Q: A loop tryptophan on the target, an HNH endonuclease from Mesorhizobium, lies against several strands of an 80-residue minibinder.

The target is: MGNSERNENKRVKLPLDQMGICSQFGWMPEQPEKWPRGAPWTLTHAHDAGQVAGIRCARCNVTRYYKPNELREVIGNVTIDGVRDKVRSQQCKSREWMSAQLFHPTAEQAHTIRFRRLVQIRWEKRVIWRDE

The starting binder is: ERVRIAEFYMFPKGSNRAWTVPPSRVTVDLDRRRRTARVRIGRRTFTARAQLYRGWDGAPILSLETIGARRPFTAIVRLQ

Folding the sequences together gives this model.
Amino acid sequence: MGNSERNENKRVKLPLDQMGICSQFGWMPEQPEKWPRGAPWTLTHAHDAGQVAGIRCARCNVTRYYKPNELREVIGNVTIDGVRDKVRSQQCKSREWMSAQLFHPTAEQAHTIRFRRLVQIRWEKRVIWRDE
Amino acid sequence: ERVRIAEFYMFPKGSNRAWTVPPSRVTVDLDRRRRTARVRIGRRTFTARAQLYRGWDGAPILSLETIGARRPFTAIVRLQ
């Protein structure tokens, strides 16, 4: 039921759709003051709220699930749009078909979801030479 | 049952941004048996479906989804 985060292309959304929700607080005639401005919803927020990060490659038809704090250690404390921009399919190596969402698992999903777990982050020296 | 709110995040439909509502500006009366809640934000009151669960650190979290609202929203409430 709460699938509002499925839309990957935030730039194509009409302001009127978002204006409808904002108008409940910013345009209500009985509101004496404006609500605080909305803040980006980051992986830290998502983790503290018990959300799951789902990353899907539509071309490979593969979805992988992550705990947001573990994903944050790999790609940084980004928003869901930032997640989509920083991942690619491990099978097809493409970023074109990637989508990402943050969601609360249903009871059934909580029973069946198997997380991809972060085991280790390794740092390796890479030396690059170039002739002048 | 009036719950004690640590943080209240509101998601307008179709938005990936959350509005943080100060706990002093919101009340939530939870009906555990019906899995509903009455939510008051400022002068507005909403009825919502409610799901109580624990976050990854074991903290109690309440997920809310408005019912029958003309302008629906969802909310995530971190309880004390």
């Amino acid at each position: 039921m709460g699938n509002s985060e499925r839309n990957e292309n935030k730039r194509v959304k009409l302001p009127l759709d978002q204006m409808g929700i904002c108008s409940q607080f910013g345009w209500m005639p009985e509101q004496p003051e404006k609500w605080p401005r909305g803040a980006p919803w980051t992986l830290t927020h998502a983790h503290d709220a018990g959300q799951v990060a789902g990353i899907r490659c539509a071309r490979c038809n593969v979805t992988r699930y992550y705990k947001p704090n573990e994903l944050r250690e790999v790609i940084g404390n980004v928003t869901i749009d930032g997640v989509r921009d920083k991942v690619r399919s491990q099978q097809c190596k493409s970023r074109e078909w990637m989508s990402a969402q943050l969601f609360h698992p249903t009871a059934e999903q909580a029973h069946t979801i198997r997380f991809r777990r972060l085991v280790q982050i390794r740092w390796e020296k890479r030396v690059i030479w170039r002739d002048e | 049952e009036r719950v004690r709110i640590a943080e209240f995040y509101m998601f307008p439909k179709g938005s990936n941004r959350a509005w943080t509502v100060p706990p002093s500006r919101v009340t939530v009366d939870l009906d555990r048996r019906r899995r509903t809640a009455r939510v008051r934000i400022g002068r507005r009151t909403f009825t919502a479906r409610a799901q109580l669960y624990r976050g990854w650190d074991g903290a109690p979290i309440l997920s809310l989804e408005t019912i029958g609202a003309r302008r629906p929203f969802t909310a995530i409430v971190r309880l004390q």

How do they meet?

A: That tryptophan is the target's W41. The binder also reaches the target's W35–P40 loop, its H45–V52 stretch and H104. Every verdict on binding here, like every structure, comes from computation rather than measurement.

Q: The binder's W19 touches the target's P36, R37 and G38, and I61 rests on A49. M10 has no steady partner, and R43 grazes E30 and Q31. Should I expect M10Y, W19M, R43Y and I61D together to leave binding intact, or change it?

A: Change it, for the worse, with no reliable placement predicted. Putting a charge against the target's nonpolar A49 may be costly, but no edit is isolated.

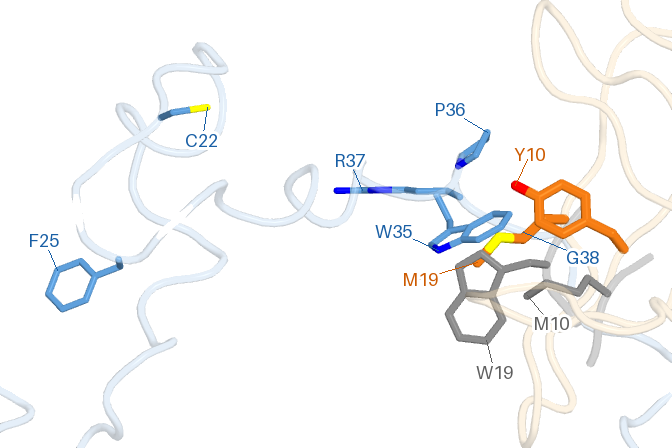
W19M and M10Y near the target's W35–G38, with old side chains gray, new ones orange and target residues blue. These views use one predicted model apiece and draw its polar contacts as dashes; only those that persist from model to model count as bonds in the text.

Q: The binder's loop residue N16 hydrogen-bonds to the target's D81. Does N16S hurt binding?

A: No, predicted binding is essentially unchanged. Serine only brushes W41 and D81, suggesting the bond is dispensable. The starting sequence remains the working design.

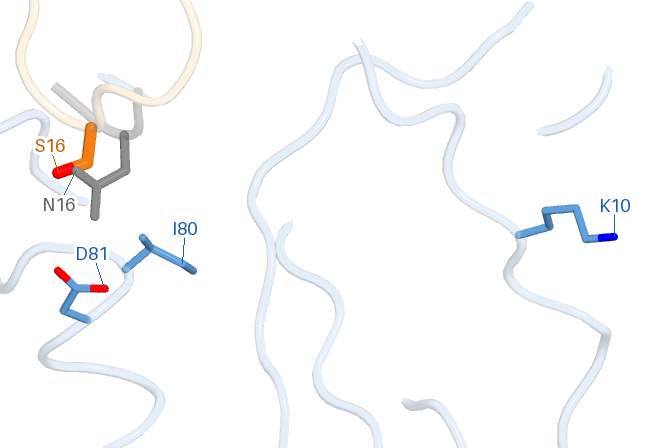
N16S beside the target's I80 and D81.

Q: Could W19R alone, replacing the binder's second-strand ring against the target's P36–G38, weaken the interaction?

A: Unlikely; it is predicted to stay similar. Arginine lies against the target's W27 and G38, perhaps offsetting contacts lost by the binder's R17 and V21. The edit is not kept.

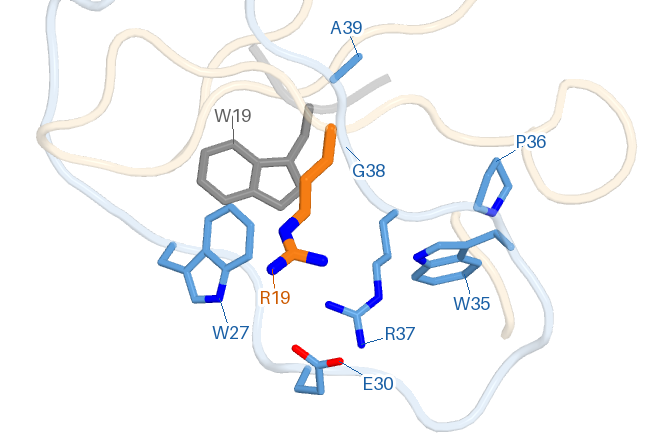
W19R among the target's W27, R37 and G38.

Q: The binder's Y9 and F11 touch the target's W41, Y9 also meets H45, and W56 nestles among H47, G50, Q51, V52, K67 and F115. E65 has no lasting contact. What should I expect from Y9N, F11A, W56L and E65Q?

A: Much weaker predicted binding, and no dependable pose. Stripping away so much aromatic surface is the likely cause, though the blame cannot be divided.

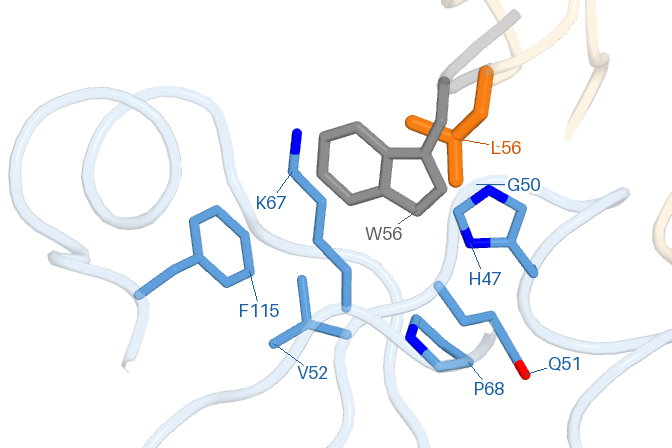
W56L laid onto the earlier pose, near the target's H47, K67 and F115.

Q: The binder's Y53 hydrogen-bonds to the target's H104 and A49 backbone, F11 touches W41, T20 grazes P36, and P72 has no steady partner. Do F11G, T20R, Y53L and P72I hurt binding?

A: No, they are predicted to help, and this becomes the working design. L53 still rests on H104, while the other new residues make no steady contact. The binder shifts, but the contacts don't explain the gain.

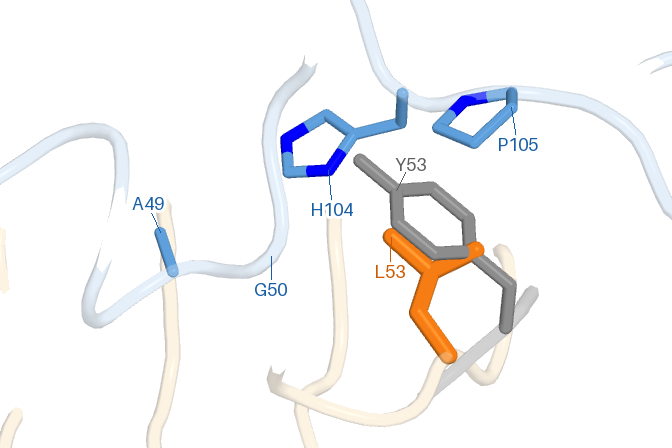
Y53L beside the target's A49 and H104.

Q: Y9, on the binder's first strand, leans on the target's W41. Could Y9L weaken the interaction?

A: Yes, the prediction is far weaker. Leucine still touches W41, but the binder moves and its R78 loses a bond to the target's D48 backbone. A flat ring may seat this strand better than a branched chain.

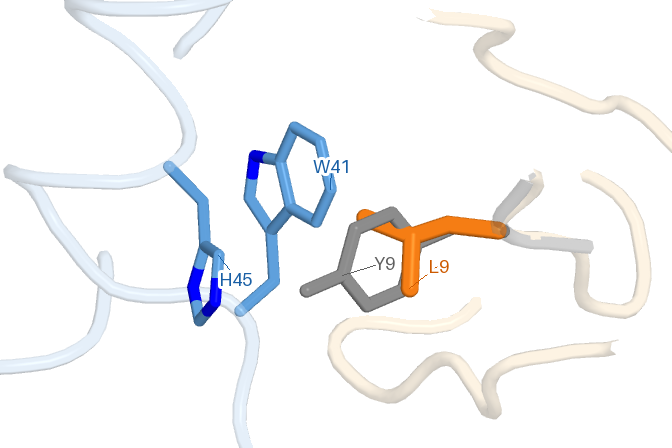
Y9L near the target's W41 and H45, with the old binder laid onto the new pose.

Q: On that strand, G11 has no lasting contact. Should I expect G11F to leave binding intact, or change it?

A: Change it, for the better, in the prediction. The restored phenylalanine meets the target's W41, probably covering surface that glycine leaves bare. It joins R20, L53 and I72 in the working design.

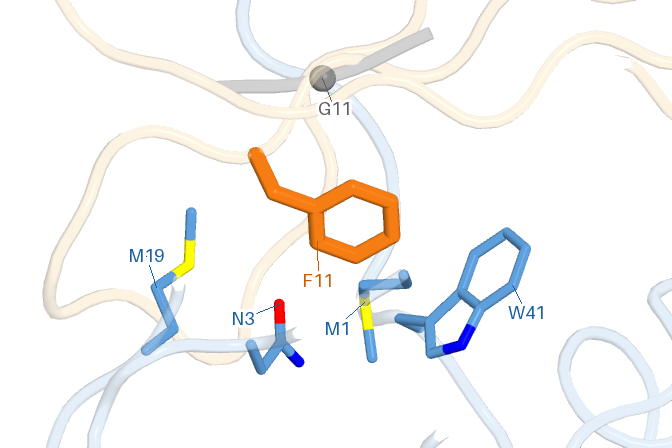
G11F beside the target's W41.

Q: The binder's N16 bonds to the target's D81, W19 now touches W35 and R37, G55 skims H47–G50, and I61 meets A49. Do N16G, W19R, G55N and I61V hurt binding?

A: Yes, predicted binding falls sharply. G16 grazes W41, R19 lies on W35, P36 and G38, and V61 keeps A49. N55 touches A49 and bonds to the D48 backbone. Crowding at 55 is plausible, but this variant cannot single it out.

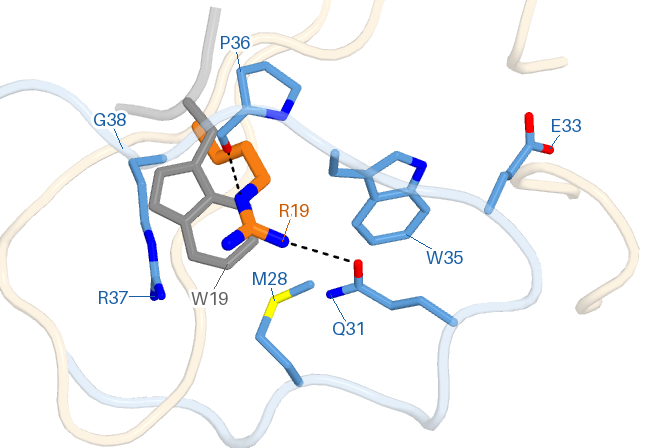
W19R near the target's W35, P36 and G38.

Q: The binder's loop residue W56 presses on the target's H47, G50, K67 and F115, bonding to the H47 and Q51 backbones. Could W56D weaken the interaction?

A: Yes, it is expected to weaken it greatly, and no trustworthy pose emerges. A small, charged carboxylate probably cannot fill the space the broad indole occupies.

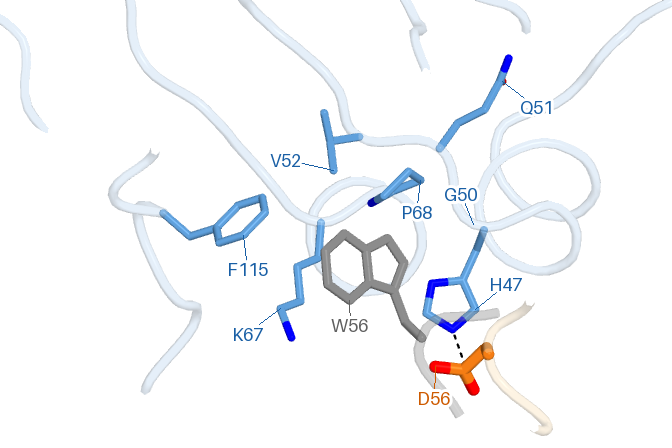
W56D among the target's H47, G50, K67 and F115.

Q: I76, on the binder's seventh strand, touches the target's W41 and H104. Should I expect I76M to preserve binding?

A: No, expect a large change for the worse. Methionine keeps both partners in a shifted pose, so the contacts don't explain it. Isoleucine's stiffer, branched shape may support the strand better.

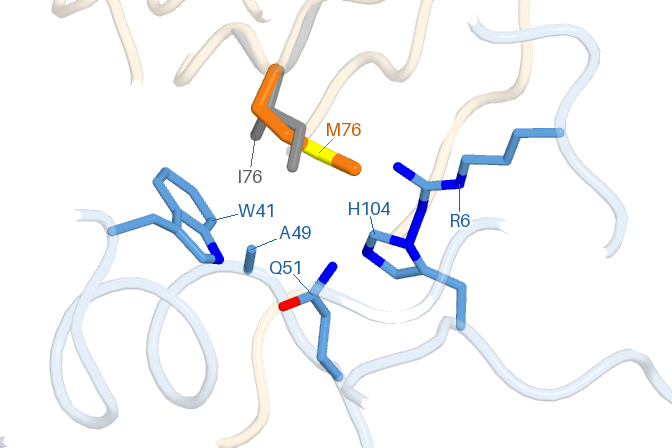
I76M near the target's W41 and H104, with the old binder laid onto the new pose.

Q: Does W56H, shrinking the binder's ring against the target's H47, G50, K67 and F115, hurt binding?

A: Yes, modelled binding drops. Histidine hydrogen-bonds with H47 and G50 and touches Q51, but loses K67 and F115. The smaller ring seems to replace only part of tryptophan's reach.

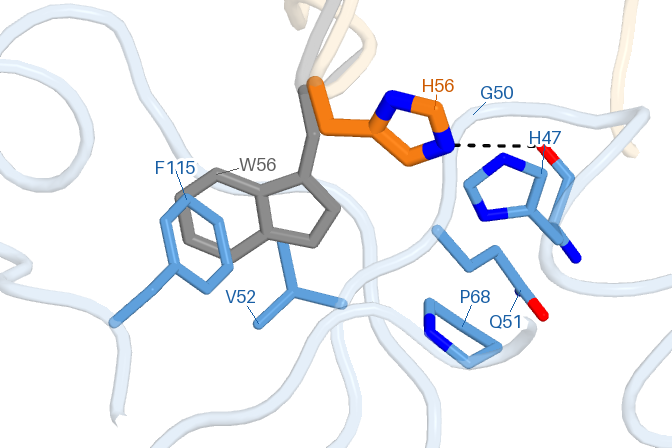
W56H near the target's H47, G50 and Q51, with the old binder laid onto the new pose.

Q: The binder's M10 now touches the target's W35, F11 meets W41, W19 meets W35 and R37, and W56 sits by H47 and F115. Could M10F, F11Q, W19R and W56E weaken the interaction?

A: Yes, severely, according to the prediction, which finds no convincing placement. Acid at 56 and the lost ring at 11 are likely contributors, given the single edits at those positions.

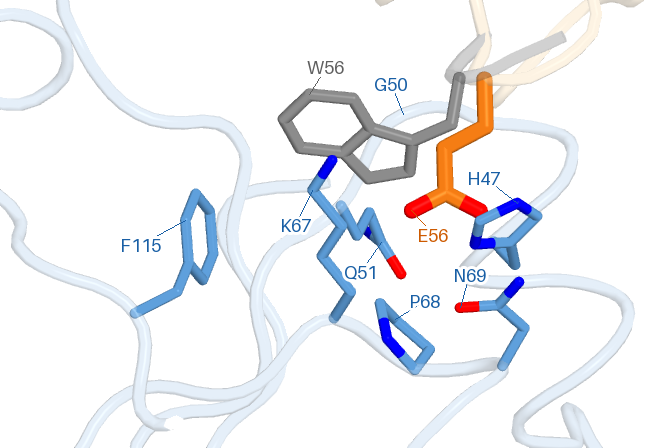
W56E laid onto the earlier pose, near the target's H47, K67 and F115.

Q: The binder's loop residue D57 sits near the target's D48, also negative. Should I expect D57E to leave binding intact, or change it?

A: Change it, for the better, as computed. E57 rests against the target's H47 and hydrogen-bonds to it, while the binder's Y9 regains H45. The extra carbon may let the carboxylate reach H47 and ease repulsion from D48. The working design takes this edit.

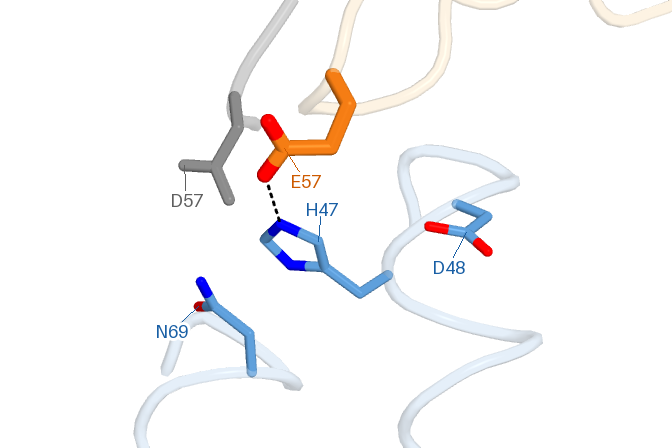
D57E beside the target's H47 and D48.

Q: The binder's W56 holds the target's H47 through both backbone and side chain. Does W56P hurt binding?

A: Yes, the predicted loss is large. Proline touches just H47 and D48, and the binder's E57 lets go of H47. Lacking both the indole and a backbone NH, proline probably cannot anchor this loop.

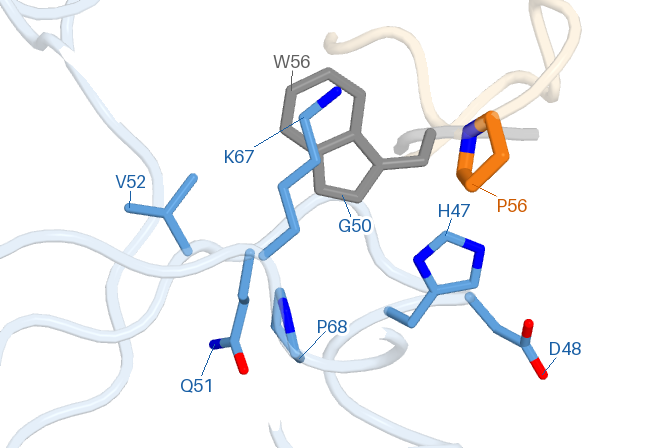
W56P near the target's H47, D48 and G50.

Q: I41, on the binder's fourth strand, now has no steady target contact. Could I41F weaken the interaction?

A: Unlikely; modelled binding stays similar. Phenylalanine finds no partner either, which may be why, and it is not kept.

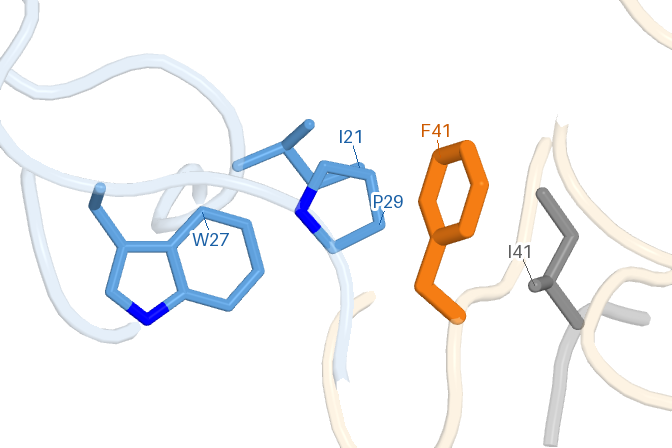
I41F with the target's I21, W27 and P29.

Q: The binder's E57 bonds to the target's H47. Should I expect E57H to change binding?

A: Yes, for the worse, in the prediction. Histidine still touches H47, but the hydrogen bond disappears, suggesting that contact alone does not replace glutamate's bond.

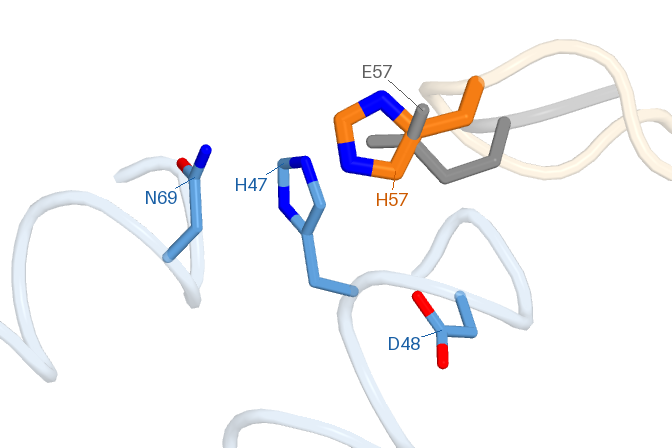
E57H beside the target's H47, D48 and N69.

Q: G55, on the binder's fifth strand, lightly brushes the target's H47–G50. Does G55I hurt binding?

A: Yes, computed binding is far poorer, with no reliable pose. There is probably no room for a bulky side chain where the chains pass so closely.

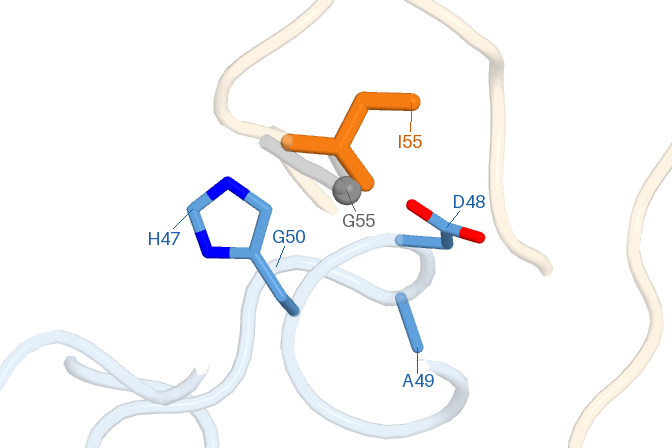
G55I beside the target's H47–G50.

Q: The binder's R17 bonds to the target's G38 backbone, R44 grazes W27, and K13 and F46 lack steady partners. Could K13L, R17H, R44M and F46L weaken the interaction?

A: Unlikely; it is expected to stay similar. H17 only skims the target's A39 and D81, and the binder's Y9 loses H45, while M44 and M10 gain the target's P29. Gains and losses may cancel, and the working design stands.

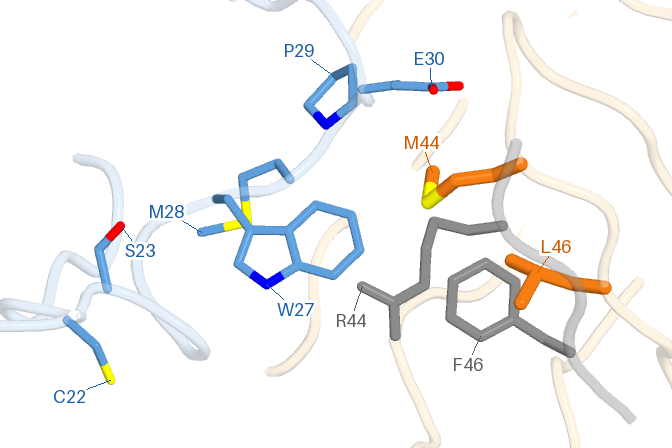
R44M and F46L near the target's W27 and P29.

Q: Which design is best overall?

A: The one carrying T20R, Y53L, D57E and P72I, with F11 restored. It has a confidently modelled interface and is predicted to bind far better than the start.

Its sequence is: ERVRIAEFYMFPKGSNRAWRVPPSRVTVDLDRRRRTARVRIGRRTFTARAQLLRGWEGAPILSLETIGARRIFTAIVRLQ

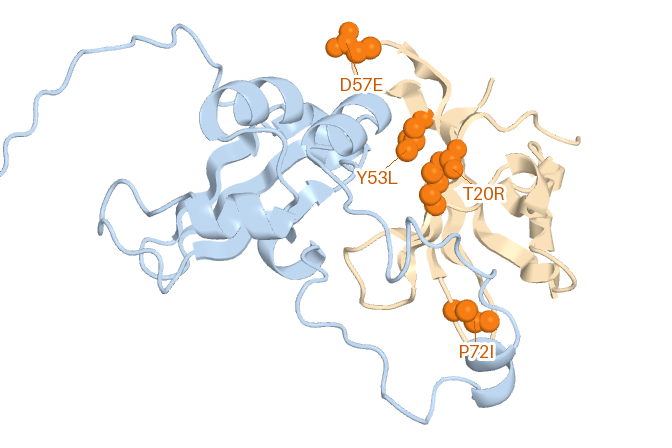
The final complex, with the target pale blue, the binder pale orange and side chains that differ from the start as orange spheres.

Q: What does this target want from a binder?

A: The predictions favor aromatic rings at binder positions 9 and 11 against the target's W41, and isoleucine at 76 spanning W41 and H104. They also favor glycine at 55, tryptophan at 56 reaching the target's H47, G50, K67 and F115, and glutamate at 57 bonding to H47.

In support, the binder's A18 pairs backbones with the target's A39, L53 rests on H104 and I61 on A49, though no variant isolates these. Binder positions 16, 19 and 41 each tolerate a substitution. The predictions argue against leucine at 9, methionine at 76, bulk at 55, a smaller ring, acid or proline at 56, and aspartate or histidine at 57.